Shaping a minibinder for a DUF3168 protein

A tryptophan sits among arginines, leucines and an isoleucine on the strands of our target, a DUF3168 domain-containing protein from Pseudomonadota. Its prospective partner is a 63-residue minibinder. Every structure and binding outcome here is predicted by computer, not measured in a lab.

Target: MSLEQDFARAAIDWLAGDAALVAQVNGVFHRSPARIAAPYVVLEDVLATDWSTKDRPGREARLAFTIRDGSDDSGPAAAITAALEARLAAMPPTGGGYRMVSLSPLRSRTLRIDALWLVTLDYRARLLQL

Starting binder: SETITITRKGNILKIEVEDGKSYELEYDPSDEKDGKVPVIADIYDKDDELIIPDLTFEIDLNQ

Computed backbone of the complex, before any changes:
């Protein structure tokens, strides 16, 4: 199992463990669910490149978290975004077989698509093998 | 963060970006399943720079 796949699983579990976030969504998924009503959170496919040190295997992973909400205004999507960002900022630095050296926000975009609010949050994780 | 508005009129999507600029693209409603059409679109900013490649979303034909 790759470091980035282990991290993605840990991130989903970490997000699912936050009562403030979970109360606002119908679920947190890795890859889009087939038939789940908004609002929900998805971690999209993770892309990674080598980030090894001299002594340790490492990966640099790009993670896109997306939030989908069907409310008339952007307030509920913004609240979910804030909860997601706060929870990720508290992500533990050590997990199953990896050390998270950093988890950095890169970019945030909000789209209004028809009757749907979609927020994309791009993060960069730098991981070393334990 | 940025806000981009995508509205639908028939099979045309209007993408509104900053400074009152907008552009249109057409989607194919024949890909519909359960009242929804998957769309993949490149999103450009007001300066015609590509900012979101291959954005995937669904159009709800029922409303």
């Amino acid at each position: 199992m790759s470091l980035e796949q282990d991290f993605a699983r840990a991130a989903i579990d970490w997000l699912a463990g936050d009562a403030a976030l979970v109360a606002q969504v119908n679920g947190v998924f890795h890859r889009s669910p087939a038939r789940i009503a908004a609002p929900y959170v998805v971690l999209e496919d993770v892309l990674a490149t080598d980030w090894s040190t001299k002594d340790r295997p490492g990966r640099e992973a790009r993670l896109a978290f997306t939030i989908r909400d069907g409310s008339d205004d952007s307030g509920p999507a913004a609240a979910i975004t804030a909860a997601l960002e706060a929870r990720l900022a508290a992500m533990p630095p050590t997990g199953g077989g990896y050390r998270m050296v950093s988890l950095s926000p890169l970019r945030s975009r909000t789209l209004r698509i028809d009757a749907l609010w979609l927020v994309t949050l791009d993060y960069r994780a730098r991981l070393l093998q334990l | 963060s940025e806000t981009i508005t995508i509205t639908r009129k028939g099979n045309i999507l209007k993408i509104e970006v900053e400074d009152g600029k907008s552009y249109e693209l057409e989607y194919d409603p024949s890909d519909e399943k359960d009242g929804k059409v998957p769309v993949i679109a490149d999103i450009y900013d007001k300066d015609d720079e590509l900012i979101i490649p291959d954005l995937t979303f669904e159009i709800d034909l029922n409303q």

Each round makes replacements in the template, meaning the best binder so far.

Problem: Round 1 tries D34→E, F57→Y and Q63→R on the starting binder, which has no reliable placement on the target. True or false: they strengthen binding.

Solution: False; predicted binding gets weaker. The variant cannot be placed either, so contacts offer no explanation.

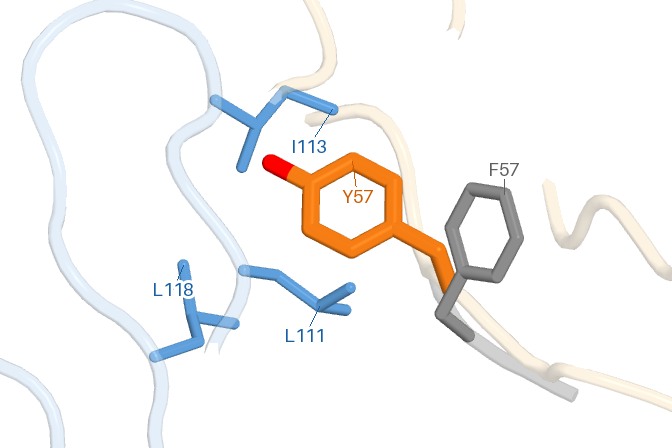
F57→Y near target L111, I113 and L118, with the old binder overlaid on the new pose (old side chain gray, new orange, target residues blue). Throughout, dashed lines are the polar contacts of just the one model drawn; the text follows the consensus of the predictions, so the two can differ.

Problem: Round 2 makes I4→V and R8→Y in the first strand, whose contacts are unknown. Would they tighten or loosen the grip?

Solution: Loosen it, in the prediction. Placement stays uncertain, and so does the cause.

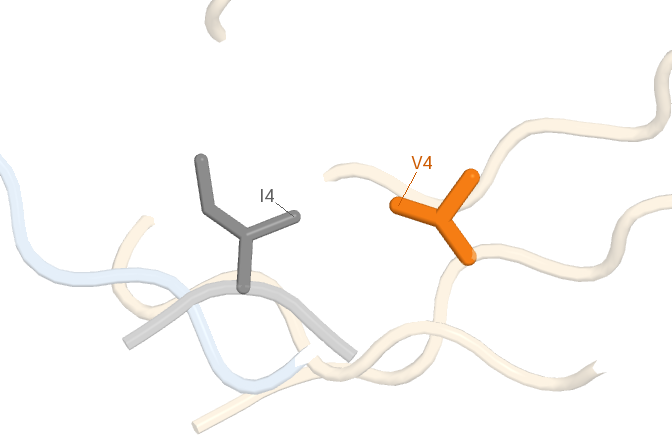
I4→V, with the old binder overlaid on the new pose and no target residue close enough to draw.

Problem: Round 3 puts T5→Y and I6→M in the same unplaced strand. Does binding go down?

Solution: No, predicted binding rises sharply, and this becomes the template. Y5 rests against target R112, while M6 lies against target L111 and I113 and forms a backbone hydrogen bond with R112. Flexible methionine may fit that greasy patch while letting the strands pair, though the replacements are not tested separately.

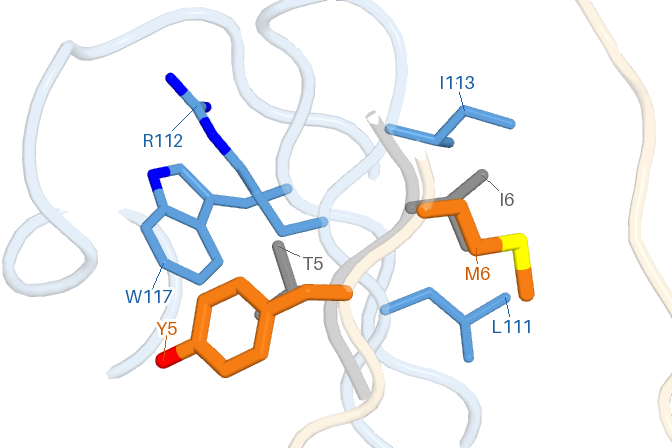
I6→M and T5→Y beside target L111, R112, I113 and W117.

Problem: Binder R8 forms a salt bridge with target D114, and the terminal Q63 leans on target L116. Would round 4's R8→P and Q63→L be a step backward?

Solution: Yes, predicted binding worsens greatly, and the binder loses its defined position. Proline removes the charge and suits strands poorly, a plausible cause, although Q63→L may contribute.

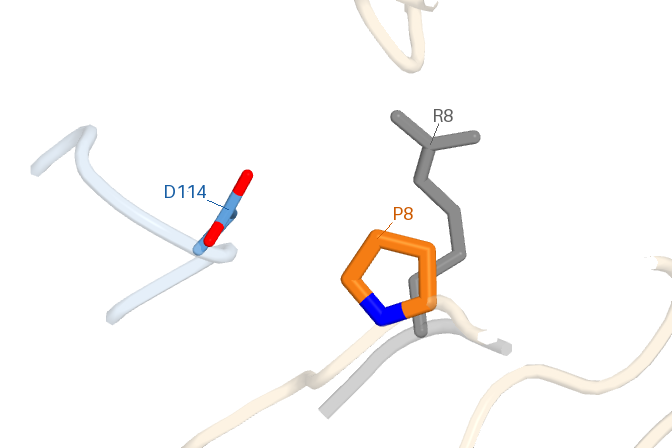
R8→P beside target D114.

Problem: Round 5 combines D34→G, L55→Y and E58→I. Loop residue D34 grazes target A34; in the fifth strand, L55 meets target L111 and E58 hydrogen-bonds to target S32. Would the variant be preferred?

Solution: No, the template is predicted to bind far better. The variant has no dependable placement. Tyrosine may be too bulky here, and isoleucine's side chain cannot replace glutamate's hydrogen bond.

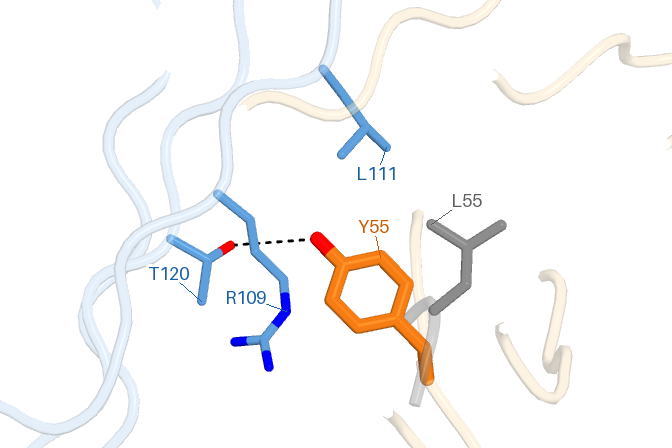
L55→Y near target R109, L111 and T120.

Problem: Round 6 tries R8→F and L55→M, changing the partners of target D114 and L111. True or false: binding strengthens.

Solution: False; computed binding gets much weaker, with no clear docking position. Methionine keeps leucine's greasy character, so the lost charge is a reasonable but unproven suspect.

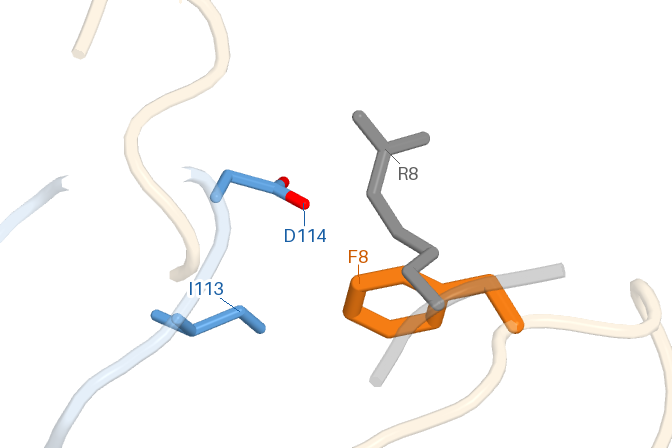
R8→F near target I113 and D114, with the variant overlaid on the earlier pose.

Problem: In the fifth strand, E58 bonds to target S32 and D60 brushes target L116. Would round 7's E58→A and D60→R tighten or loosen the grip?

Solution: Loosen it considerably, as modelled. A58 makes a backbone hydrogen bond to target R68, and R60 bonds to target Y40 and the A34 backbone. But the S32 bond goes, as does binder K36's bond to target P33. R60 also brings positive charge close to target R68, and that repulsion probably adds to the losses.

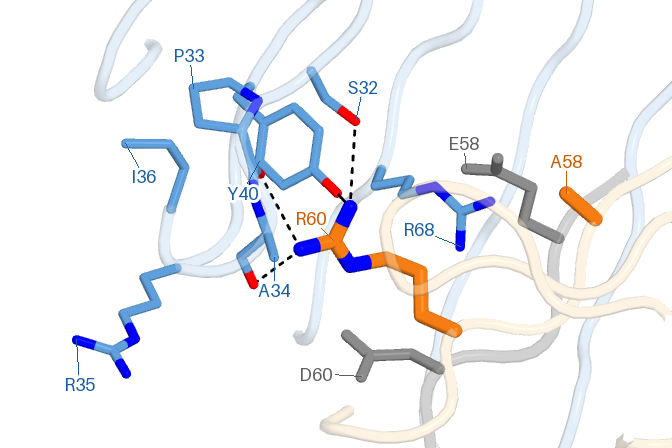
D60→R and E58→A among target S32, P33, A34, Y40 and R68.

Problem: Round 8 makes I52→R in a loop and I59→K in the fifth strand, where the isoleucines skim target R109 and I113, respectively. Does binding fall?

Solution: Yes, predicted binding falls steeply, and placement becomes uncertain. Positive charges likely make poor neighbors for an arginine and a hydrophobic side chain.

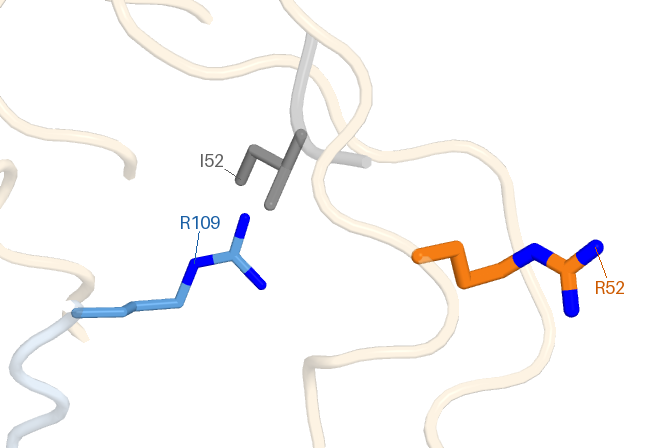
I52→R near target R109, with the variant overlaid on the earlier pose.

Problem: Round 9 tries T7→K in the first strand and Y23→H in the third. Neither old residue keeps contact with the target. Is this a step backward?

Solution: No, it is a predicted step forward, and both join the template. K7 just reaches target D114, H23 makes no lasting contact, and binder D60 gains a salt bridge with target R68. Charge attraction at both spots may explain the gain.

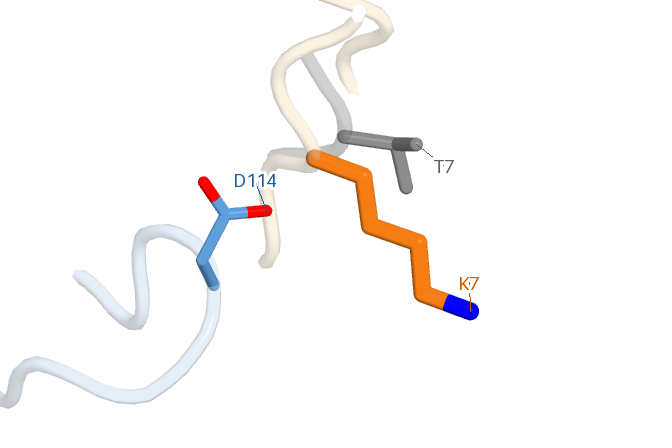
T7→K beside target D114.

Problem: Round 10 makes Y5→W and K36→R. Y5 rests on target R112, while fourth-strand K36 contacts target S32 and R68 and hydrogen-bonds to Y40 and the P33 backbone. Would this variant be preferred?

Solution: No; predicted binding is about equal, so the template stays. W5 additionally reaches target W117, but R36 keeps only the P33 bond, and binder E58 loses its bond to target S32. Gains and losses may cancel.

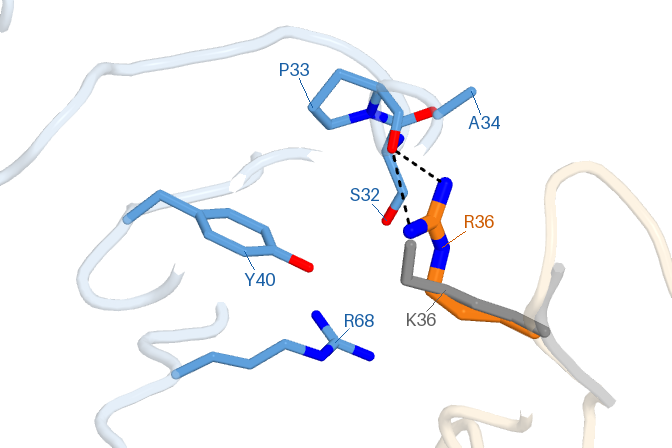
K36→R among target S32, P33, A34, Y40 and R68.

Problem: Round 11 tries M6→H and E58→Q. M6 covers target L111 and I113 and pairs its backbone with R112 and D114. E58 bonds to target S32 and forms a salt bridge with target R68, near the like-charged E44. True or false: binding strengthens.

Solution: False; predicted binding is far weaker, and no trustworthy arrangement emerges. Polar histidine probably suits the greasy patch poorly, and neutral glutamine gives up the salt bridge.

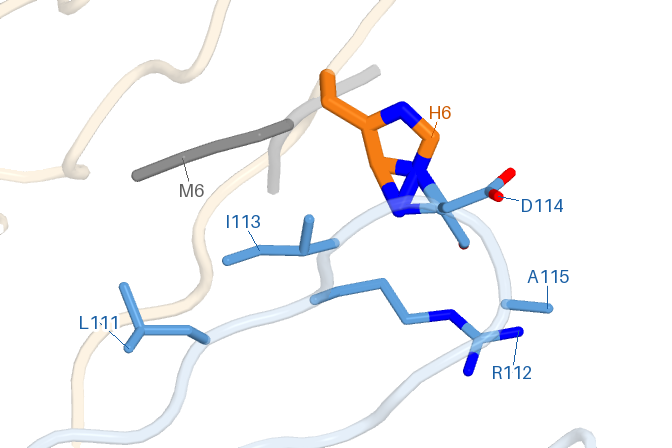
M6→H beside target L111, R112, I113 and D114.

Problem: Second-strand L13 grazes target I113, and L55 now lightly contacts target R109 and L111. Would round 12's L13→M and L55→N tighten or loosen the grip?

Solution: The computed grip loosens greatly, leaving the binder without a clear position. Such light contacts hardly explain this, though either leucine might also support the binder's fold.

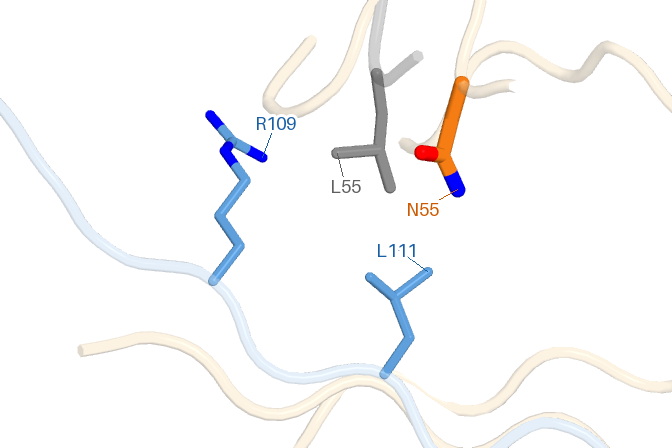
L55→N near target R109 and L111.

Problem: Round 13 combines Y5→T, R8→K and V39→I. Y5 lies against target R112, R8's backbone bonds to target D114, and fourth-strand V39 has no regular target partner. Does binding drop?

Solution: No, predicted binding stays roughly level, and the template is unchanged. T5 still meets target R112, and K8 keeps the backbone bond while settling against target D114 in a salt bridge. I39 remains uninvolved, and binder I59 gains contact with target I113. Tyrosine seems dispensable, hinting that M6 matters more in round 3.

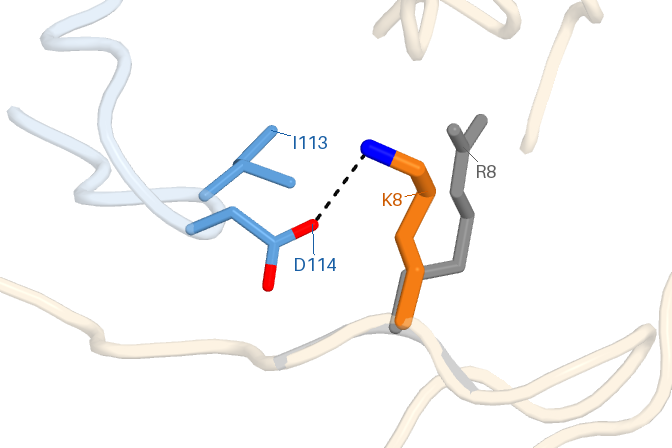
R8→K beside target I113 and D114.

Problem: Binder K7 brushes target D114, and R8 bonds to it through the backbone. Would round 14's K7→Q and R8→N be a step backward?

Solution: Yes, a large one in the prediction. Q7 and N8 keep those contacts, but both positive charges are gone, which likely weakens attraction to target D114. Binder K36 also comes near the like charge of target R68.

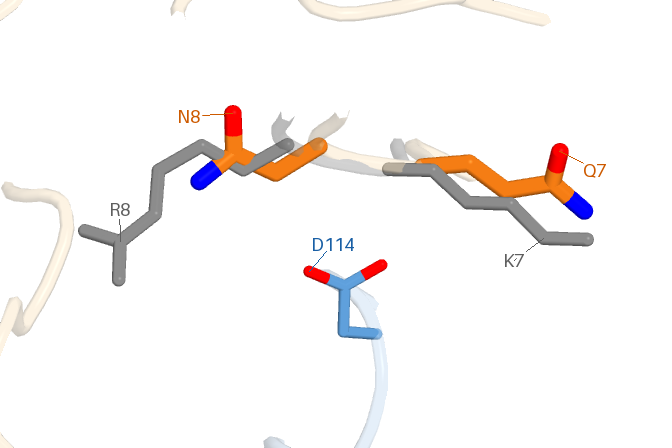
R8→N and K7→Q beside target D114.

Problem: Round 15 makes S30→K and E49→N in loops, plus I59→M in the fifth strand. None of the old residues consistently touches the target. Would the variant be preferred?

Solution: Yes, it is predicted to bind better and becomes the template. Of the new residues, only M59 reaches the target, brushing I113. Binder I4 and the P53 backbone now engage target R109, while binder I52 lets go. Binder K36 loses its bond to target P33 and nears target R68, whose salt bridge with binder E58 disappears. This mixed reshuffle points to no single cause.

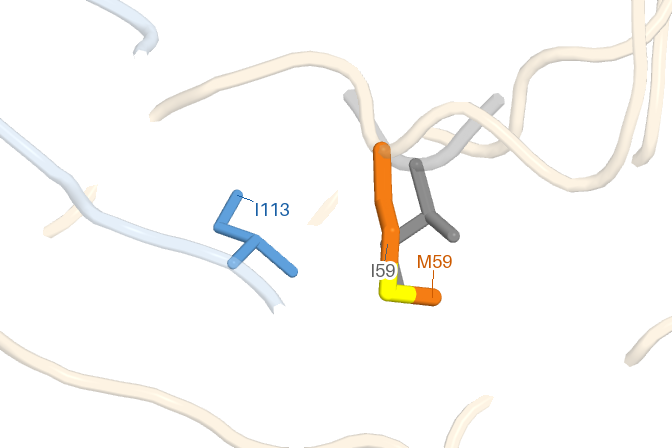
I59→M beside target I113.

Problem: Round 16 tries M6→I, L55→A and M59→I. M6 sits on target L111 and I113 within the paired strand, L55 meets target L111, and M59 skims target I113. True or false: binding strengthens.

Solution: False; predicted binding weakens sharply, and reliable placement is lost. Shorter side chains probably cover the patch less well, and isoleucine at position 6 echoes the unplaced starting binder.

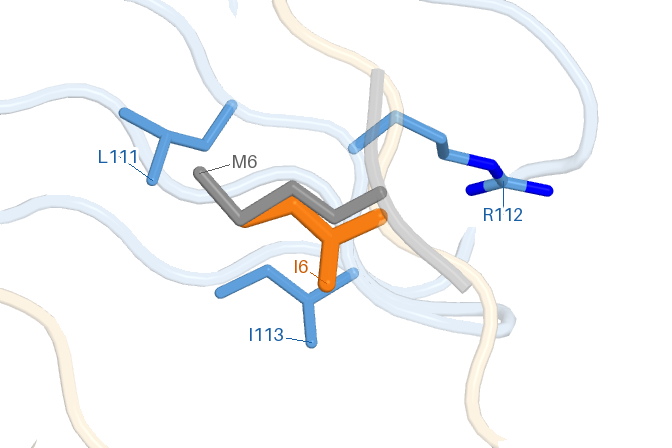
M6→I beside target L111, R112 and I113.

The best design is the round 15 template, predicted to bind far better than the start. It carries T5→Y, I6→M, T7→K, Y23→H, S30→K, E49→N and I59→M.

Final binder: SETIYMKRKGNILKIEVEDGKSHELEYDPKDEKDGKVPVIADIYDKDDNLIIPDLTFEMDLNQ

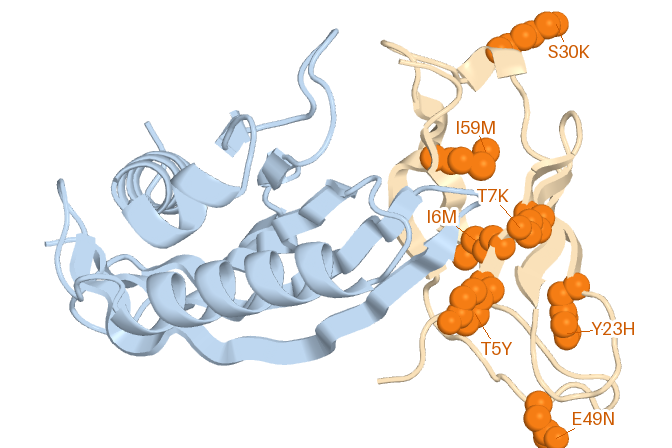
The final complex, with the target pale blue, the binder pale orange and side chains that differ from the start as orange spheres.

So what does this target want? The predictions favor a binder strand whose backbone, at I4 and M6, pairs with target T110, R112 and D114. Hydrophobic binder residues I4, M6, L55 and F57 together cover target L111, I113 and L118. Methionine at 6 and leucine at 55 look worth keeping, although their replacements always come with other changes. Position 5 appears tolerant.

Around that core, the predictions favor positive side chains at binder positions 7 and 8, near target D114, and acidic ones at 54 and 60, facing target R107 and R68. Binder K36 and E58 supply hydrogen bonds to target Y40 and S32. The predictions disfavor proline in the pairing strand, polar or undersized residues on the greasy patch, and added positive charge beside the target's arginines.